The starting design is a helical minibinder of 83 residues, and its target is the BglII control element from the Bacillus subtilis group. Every structure and binding outcome here is a model's prediction, not a measurement.

Target sequence: MDIRERFGKTVSSIRRKQNLSQEKLAEISKLDRTYIGGVERGERNLSLLNIERLSNALQMEISEVFRLMEGDTHNED

Starting design: SEEEEEAEEARRLAEELFVAFASEALRDYRRARRRGESVERAERKLEIALEVYSAYADGGITSPEDLRQFALDEFRELRRANQ

Modelled complex:
Amino acid sequence: MDIRERFGKTVSSIRRKQNLSQEKLAEISKLDRTYIGGVERGERNLSLLNIERLSNALQMEISEVFRLMEGDTHNED
Amino acid sequence: SEEEEEAEEARRLAEELFVAFASEALRDYRRARRRGESVERAERKLEIALEVYSAYADGGITSPEDLRQFALDEFRELRRANQ
Repeated sequence: MDIRERFGKTVSSIRRKQNLSQEKLAEISKLDRTYIGGVERGERNLSLLNIERLSNALQMEISEVFRLMEGDTHNED
Repeated sequence: SEEEEEAEEARRLAEELFVAFASEALRDYRRARRRGESVERAERKLEIALEVYSAYADGGITSPEDLRQFALDEFRELRRANQ
């Protein structure tokens, strides 16, 4: 699985657990909703600005998001 | 199988390297922004993290040791370019 796909899957999982729609996450993160959809599908390149905005909006440290990508966290079971 | 275990080890290493480089890049990015400095170095670190992972994911590097060496070489090039 490509790293963009893993990151996007992780973002989607966290968002869903917080009961946020893609539209709401876009609003909180100040990103376009179409961009959020693309990120979650692994179709967009990663940038530090957007990674930070998503992490802040989801109220998680970046290190925690990256650990979820590795499957090292309790959130995945 | 031995081949499956080596491939899994390479996958875990690729993810670990990406996490390490990307986390460092984000810390550098935040620092540069706070100081009003260029974020170019931080952005290049993220690019290297992605390149290292892609070298694994595209099937070009399947050995953990070769992947580690590739990452070291890419990081050294970044340091030279910024000196």

The binder lays its first helix across a largely nonpolar face of the target. Binder F18 rests against target I3, F66 and M69, with V19 and A22 also touching target F66. Further along, binder A25, L26 and Y29 gather around target L48. Salt bridges flank this strip, joining binder E15 to target R6, and binder R30 and R33 to target E52.

From the second helix, binder L46 meets target S47 and L48, while binder Y53 lies against target D2 and I3 and hydrogen bonds to the backbone of target M1.

Each mutant is built on the best design so far, called the reference, and compared with it. Mutations always refer to the binder.

## Mutant 1: V19I, Y29M, Y53V

This mutant combines V19I, Y29M and Y53V; predicted binding to the target is diminished. The model cannot place it with confidence, so its contacts are unknown. In the reference, V19 touches target F66 and E70, Y29 covers target L48, L49 and E52, and Y53 holds the target's N-terminus. Two aromatic rings disappear as position 19 grows, and the loss cannot be assigned to any one change.

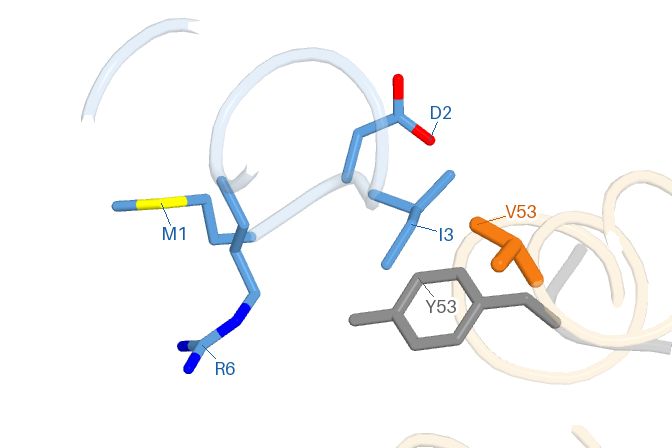
Y53V overlaid on the reference pose near target M1, D2, I3 and R6, with the old side chain gray, the new one orange and target residues blue. Each close-up shows one of several predicted models, with close polar atoms joined by dashes; the description keeps to bonds found in a majority of the models.

## Mutant 2: A22K

There is reason to expect that A22K makes binding weaker. A22, in the first helix, presents just a methyl group to target F66. The mutant has no reliable pose, but a long, charged lysine would plausibly be hard to fit against this nonpolar surface.

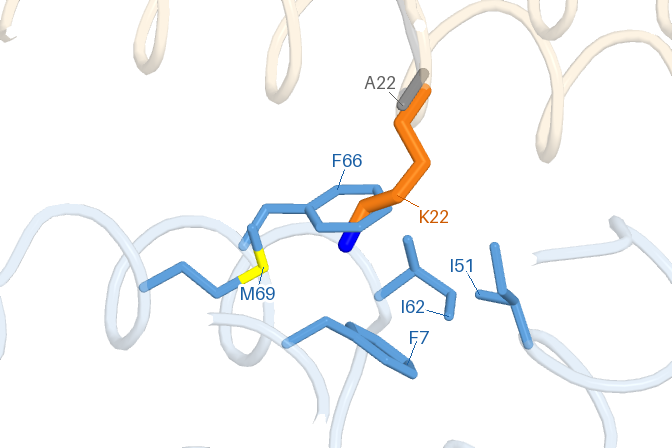
A22K overlaid on the reference pose, with target F7, I51, I62, F66 and M69.

## Mutant 3: L26R

The L26R variant is compared with the reference, and its predicted binding is judged worse. One turn beyond A22, L26 nestles against target L48 and I62. No trustworthy complex emerges for arginine. Although the target has acidic residues nearby, putting a charge into this hydrophobic contact probably costs more than they could repay.

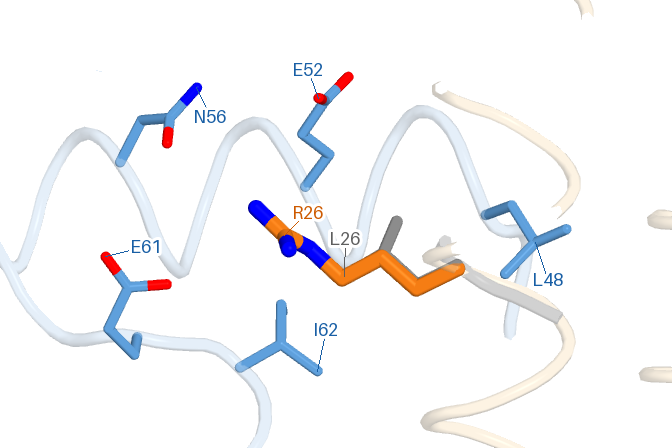
L26R overlaid on the reference pose, with target L48, E52, E61 and I62.

## Mutant 4: F18M

Given F18M, the model expects diminished binding. The F18 ring bridges target I3, F66 and M69, whereas the methionine mutant cannot be positioned with any certainty. Both side chains are hydrophobic, which suggests that the broad, rigid shape of the ring matters too.

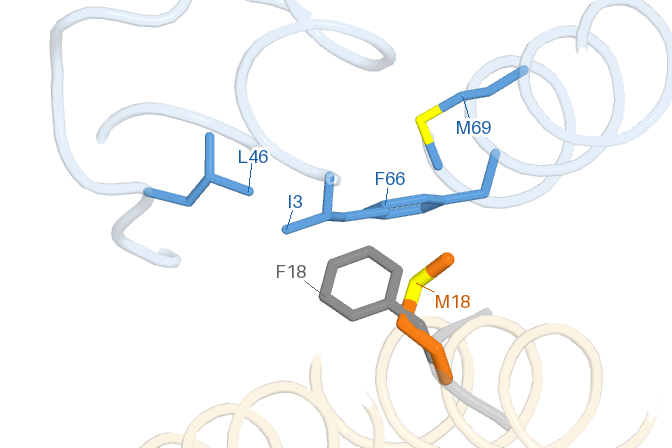
F18M with target I3, L46, F66 and M69.

## Mutant 5: Y53I

When introduced into this binder, Y53I is predicted to impair binding. The model again settles on no dependable arrangement. Isoleucine has neither the reach nor the hydroxyl of tyrosine, so it probably cannot both cover target D2 and I3 and bond to the backbone of target M1.

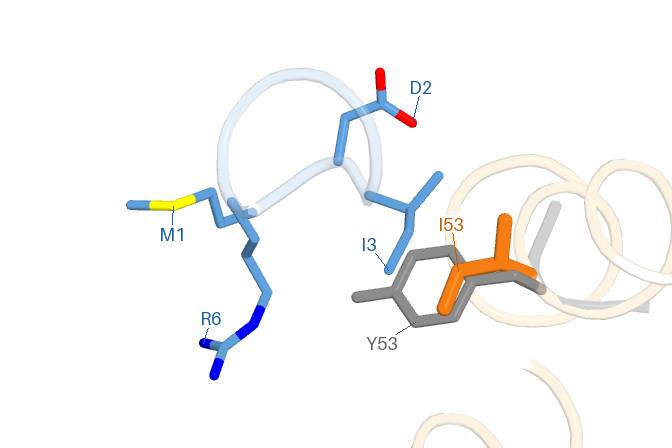
Y53I overlaid on the reference pose, with target M1, D2, I3 and R6.

## Mutant 6: E15L

If E15L were made, binding would probably be improved, according to the model. Position 15, in the first helix, gives up its salt bridge with target R6, and the leucine leans on target E70 instead. Binder R30 also gains packing against target E52.

An exposed salt bridge is often worth little, because water competes for both charges. Leucine may do more by extending the nonpolar strip beside F18 and V19. E15L joins the reference.

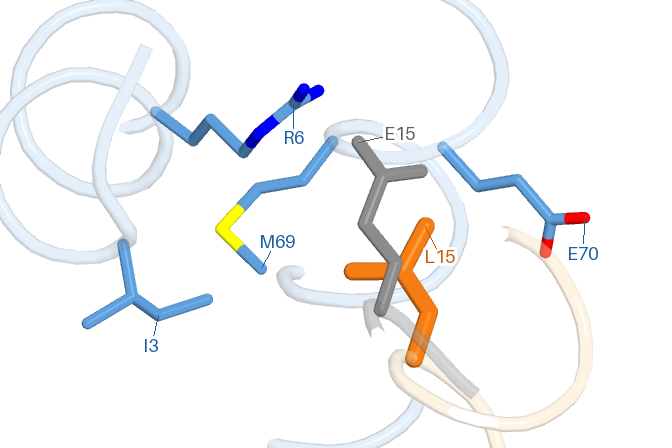
E15L with target I3, R6, M69 and E70.

## Mutant 7: A57E

This mutant carries A57E; predicted binding is essentially preserved. A57, in the second helix, has no lasting contact with the target. Glutamate reaches target D2, lying against it and hydrogen bonding to its backbone, but this also brings two negative charges together. The gain and the penalty may cancel, and the reference keeps alanine.

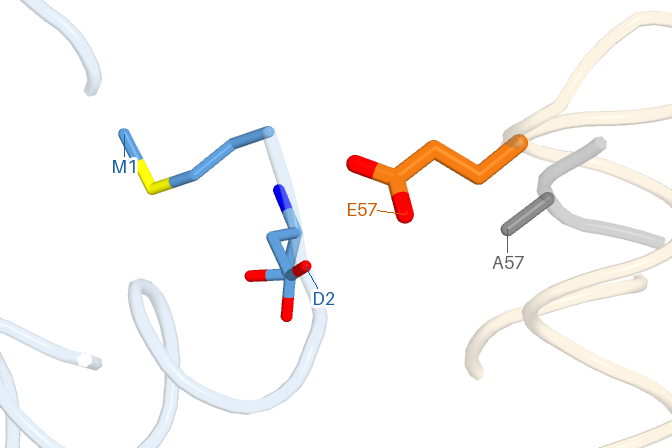
A57E beside target M1 and D2.

## Mutant 8: L26V

L26V is expected to make binding neither much stronger nor much weaker. Valine retains the contacts with target L48 and I62 but loses the one that leucine now makes with target E52. Binder A25 slips off target L48, and binder E16 approaches the like charge of target E70.

Set beside L26R, this suggests that the site tolerates a smaller side chain that stays nonpolar. Leucine remains in the reference.

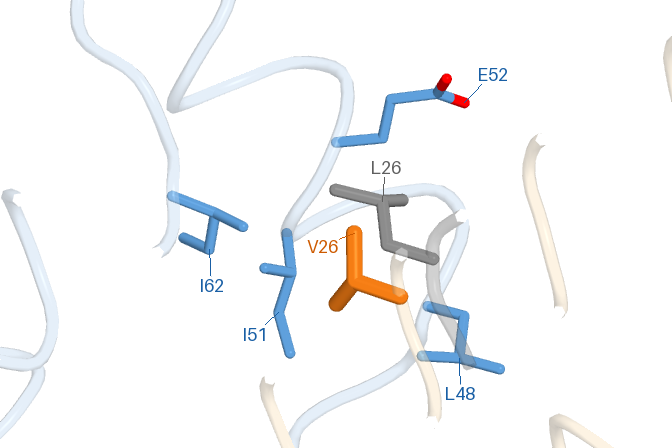
L26V with target L48, I51, E52 and I62.

## Mutant 9: S54D

Set against the reference, the S54D variant is predicted to bind better. S54, next to Y53 in the second helix, makes no consistent contact, while aspartate forms a salt bridge with target R4. Binder L46 also gains a contact with target L46, and binder R30 loses its packing on target E52.

The new carboxylate sits near target D2, but the attraction to the arginine appears to outweigh that repulsion. S54D is carried forward.

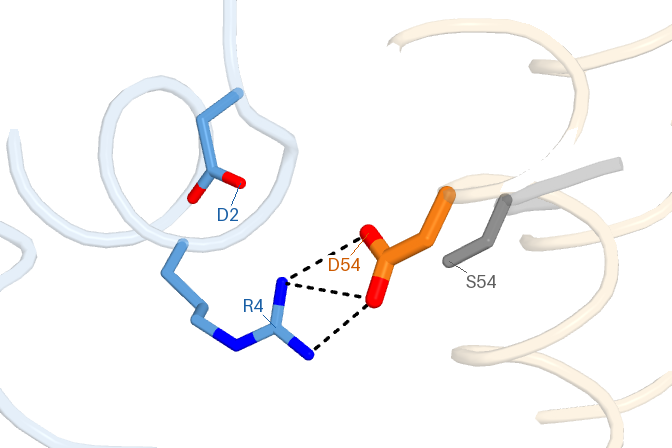
S54D with target D2 and R4.

## Mutant 10: E8R

With E8R, the model anticipates improved binding. E8, early in the first helix, does not engage the target steadily. Arginine reaches target D77 and lies against it, though without a salt bridge. Binder R11 gains a contact with target T73, while the contact between the two L46 residues lapses.

The target's C-terminal tail is acidic, so reversing a nearby negative charge plausibly helps this end of the helix settle. The reference now holds E8R, E15L and S54D.

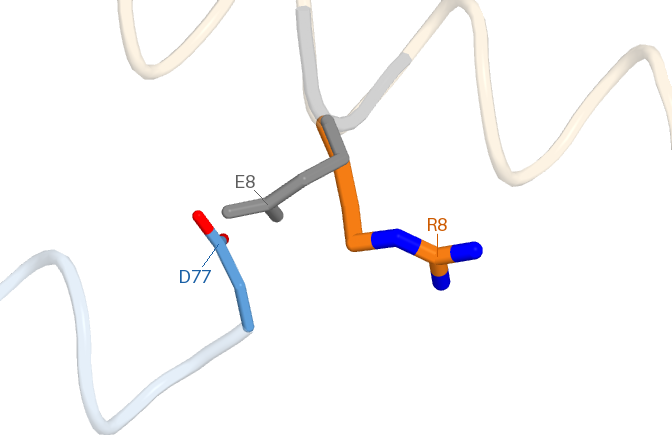
E8R beside target D77.

## Mutant 11: V19L

Introducing V19L impairs modelled binding. Leucine keeps valine's contacts with target F66 and E70 and adds target M69. Binder S23 and Y29 also pick up contacts, with target F66 and E52 respectively. However, neighboring F18 loses its hold on both target F66 and M69.

The larger side chain seems to crowd out the ring, a reminder to check what a new contact displaces. V19L is dropped.

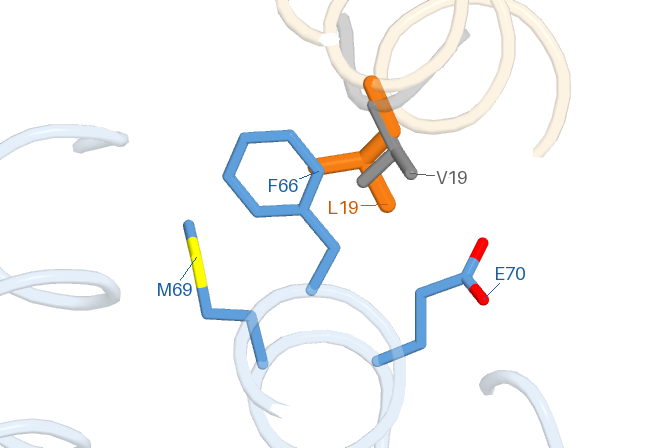
V19L with target F66, M69 and E70.

## Mutant 12: Y53F

If Y53F were made, the model suggests that binding would be compromised. In the current reference, Y53 hydrogen bonds to target R6 as well as to the backbone of target M1. Phenylalanine still touches target I3 but makes neither bond. Further away, binder R8 and R11 lose their packing on target D77 and T73.

Only the hydroxyl is removed, so this mutant points directly to the value of that group.

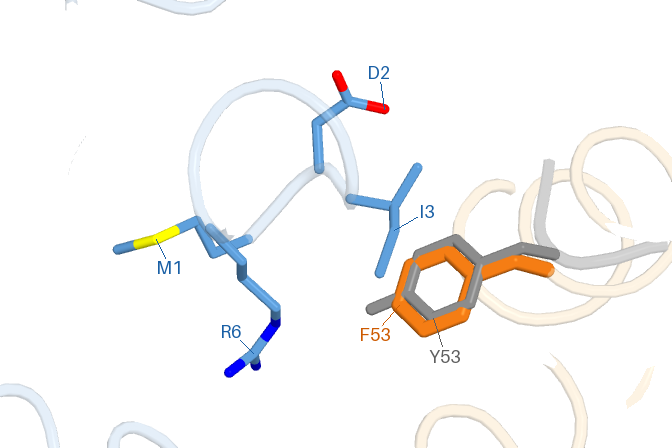
Y53F with target M1, D2, I3 and R6.

## Mutant 13: F18M

This mutant places F18M in the updated reference; predicted binding is greatly diminished. Here F18 spans target I3, L46, F66 and M69, and methionine keeps only I3 and F66. Binder R8, L15 and V19 also lose contacts, with target D77, T73 and E70 respectively.

Gains at V19, Y29 and R30 do not compensate. A slim, flexible chain apparently fills this pocket too poorly to steady the helix around it.

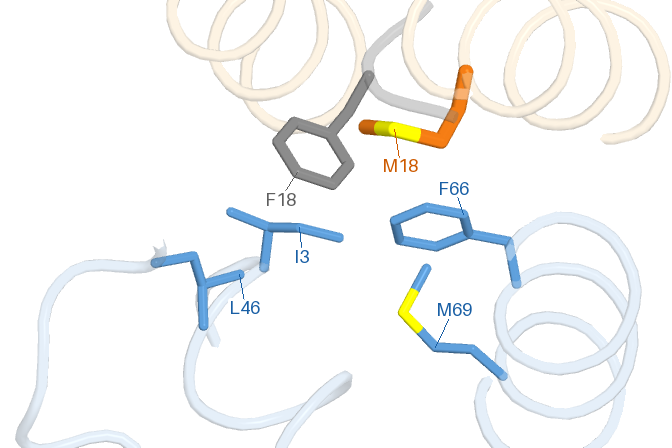
F18M with target I3, L46, F66 and M69.

## Mutant 14: R11L, L26Y, E43W

Together, R11L, L26Y and E43W are expected to make binding weaker. L11 touches target E76 but gives up arginine's salt bridge with target D77 and its packing on T73, although it also removes a like charge near target R6. Y26 adds target I51 and E52 to the L48 and I62 contacts. In the second helix, W43 only grazes target L48, as glutamate does.

Binder Y29 gains a hydrogen bond to target E52, while binder A25 leaves target L48. The lost salt bridge and the added bulk are both possible causes, and this mutant cannot separate them.

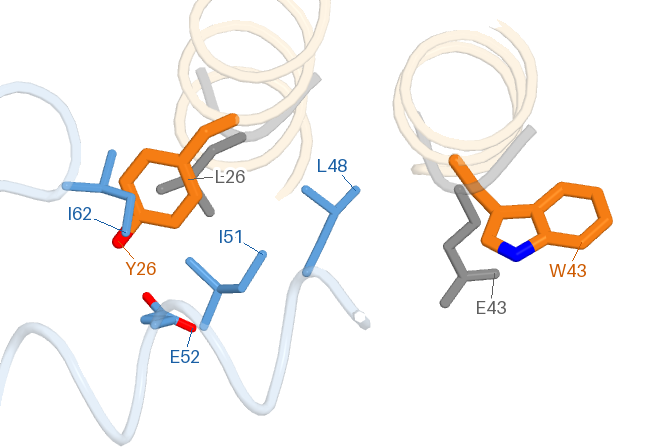
L26Y and E43W with target L48, I51, E52 and I62.

## Mutant 15: Y53V

The Y53V variant, now tested alone, is judged far worse than the reference in predicted binding. Valine still meets target I3, but the hydrogen bonds to target M1 and R6 vanish. The binder's first helix suffers too, as R8, R11 and F18 lose packing on target D77, T73 and M69 respectively.

The drop is larger than with phenylalanine, suggesting that the ring contributes in addition to the hydroxyl.

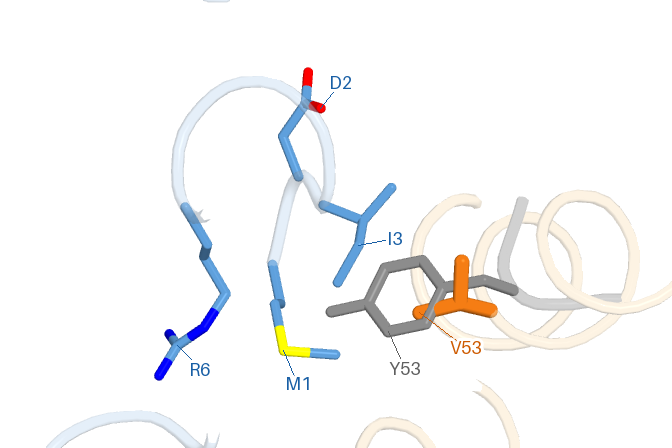
Y53V with target M1, D2, I3 and R6.

## Mutant 16: R8H, Y29N, R30K

Given R8H, Y29N and R30K, the model expects nearly unaltered binding. H8 no longer reaches target D77, N29 keeps tyrosine's contact with target L48, and K30 merely brushes target E52 where arginine forms a salt bridge. Binder R11 loses target T73 and D77, and F18 loses target F66.

In return, binder L26 gains target I51 and F66, and E43 settles against target L48. That packing may offset the losses, though the contacts do not fully explain the tie. None of these mutations is kept.

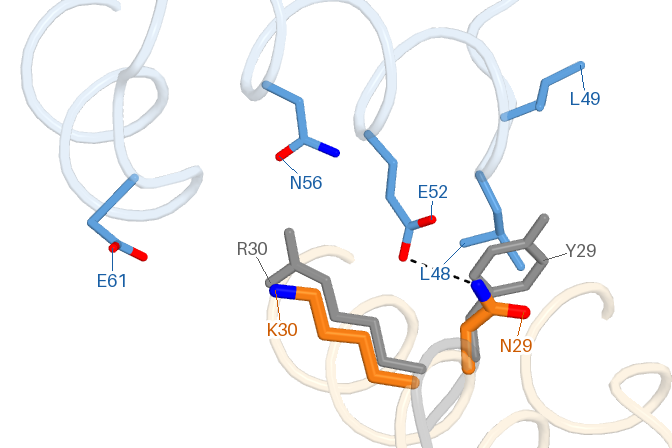
Y29N and R30K with target L48, L49, E52, N56 and E61.

## Mutant 17: F18W

When introduced into this binder, F18W is predicted to impair binding severely. Tryptophan touches the same target residues as phenylalanine: I3, L46, F66 and M69. Elsewhere, binder R8 loses target D77 and binder L50 loses target L46, while Y29 and R30 gain packing on target L49 and E52.

These changes hardly account for so large a drop. The bigger ring may strain the fit, which, together with F18M, suggests a pocket closely matched to phenylalanine.

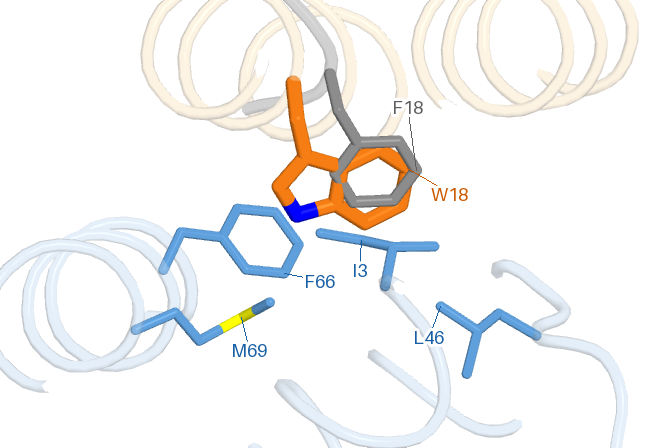
F18W with target I3, L46, F66 and M69.

## Mutant 18: E43K

Were E43K made, binding would probably be compromised in the model's estimate. Both glutamate and lysine only skim target L48 from the second helix, and the sole other change is that binder A25 loses its contact with that leucine. The contacts offer little explanation, though the charge reversal might disturb how the binder's own helices sit together. The reference keeps E43.

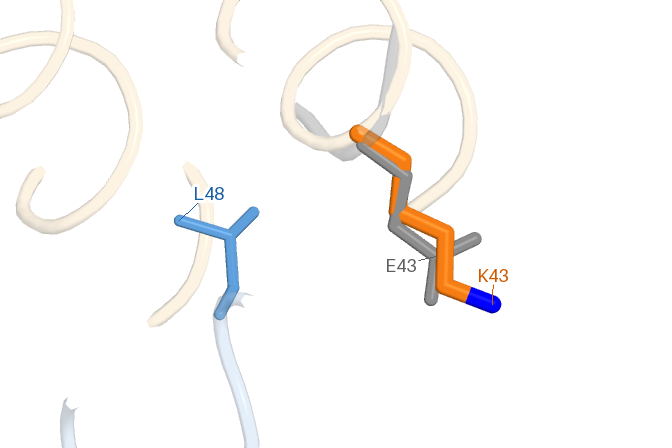
E43K near target L48.

## Mutant 19: V19A, A57E, R76E

This mutant combines V19A, A57E and R76E; predicted binding is enhanced. A19 keeps the contact with target F66 and releases target E70. E57 reaches where alanine does not, lying against target M1 and D2 and hydrogen bonding to the M1 backbone. Position 76, in the binder's third helix, stays clear of the target with either side chain.

Binder Y29 and R30 gain packing on target L49 and E52, while R11 loses target T73 and E16 nears the like charge of target E70. A smaller residue at 19 may leave F18 more room, consistent with V19L. Still, A57E alone is neutral in an earlier reference and the other two are never isolated, so the credit belongs to the set. All three are kept.

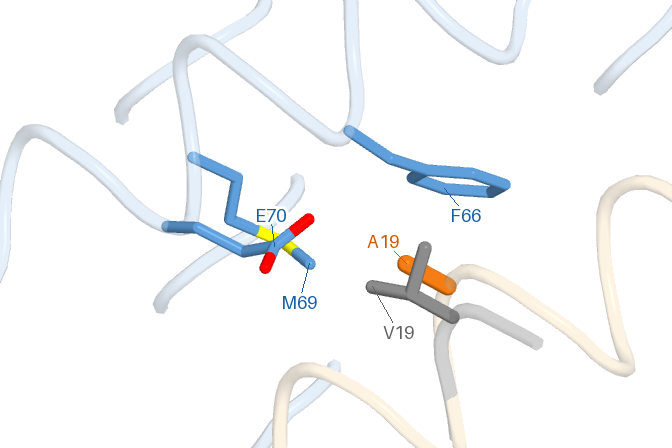
V19A with target F66, M69 and E70.

## The resulting design

Mutant 19 is the best design overall, carrying E8R, E15L, V19A, S54D, A57E and R76E. Its predicted binding is far better than that of the starting design, and the model is confident in its interface.

Final design: SEEEEEAREARRLALELFAAFASEALRDYRRARRRGESVERAERKLEIALEVYDAYEDGGITSPEDLRQFALDEFEELRRANQ

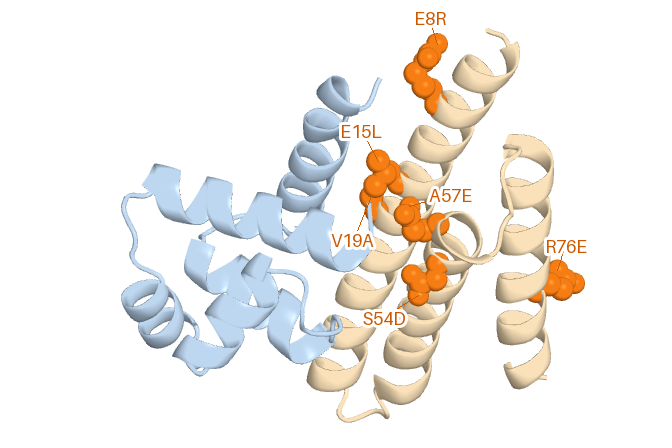
The whole final complex, with the target pale blue, the binder pale orange and the side chains that differ from the start shown as orange spheres.

## What the target wants from a binder

The predictions favor two precisely chosen aromatic residues. Phenylalanine at binder position 18 fits among target I3, L46, F66 and M69, where both methionine and tryptophan do much worse. Tyrosine at 53 covers target I3 and hydrogen bonds to target M1 and R6, and neither phenylalanine nor an aliphatic replacement matches it.

Around these anchors, the model prefers nonpolar side chains of modest size: leucine at 15, alanine or valine at 19, alanine at 22 against target F66, and leucine or valine at 26 against target L48 and I62.

Charges are favored at the edges. Arginines at binder 8 and 11 face the target's acidic tail, those at 30 and 33 pair with target E52, and aspartate at 54 pairs with target R4. Glutamate at 57 can also reach the target's N-terminus, though its own benefit is unproven. Positions 8, 29 and 30 appear more forgiving than the anchors, since they can change together with little predicted effect.

The predictions argue against long, positively charged residues at 22 or 26, lysine at 43, extra bulk at 19 that displaces F18, and giving up the ring or hydroxyl of Y53.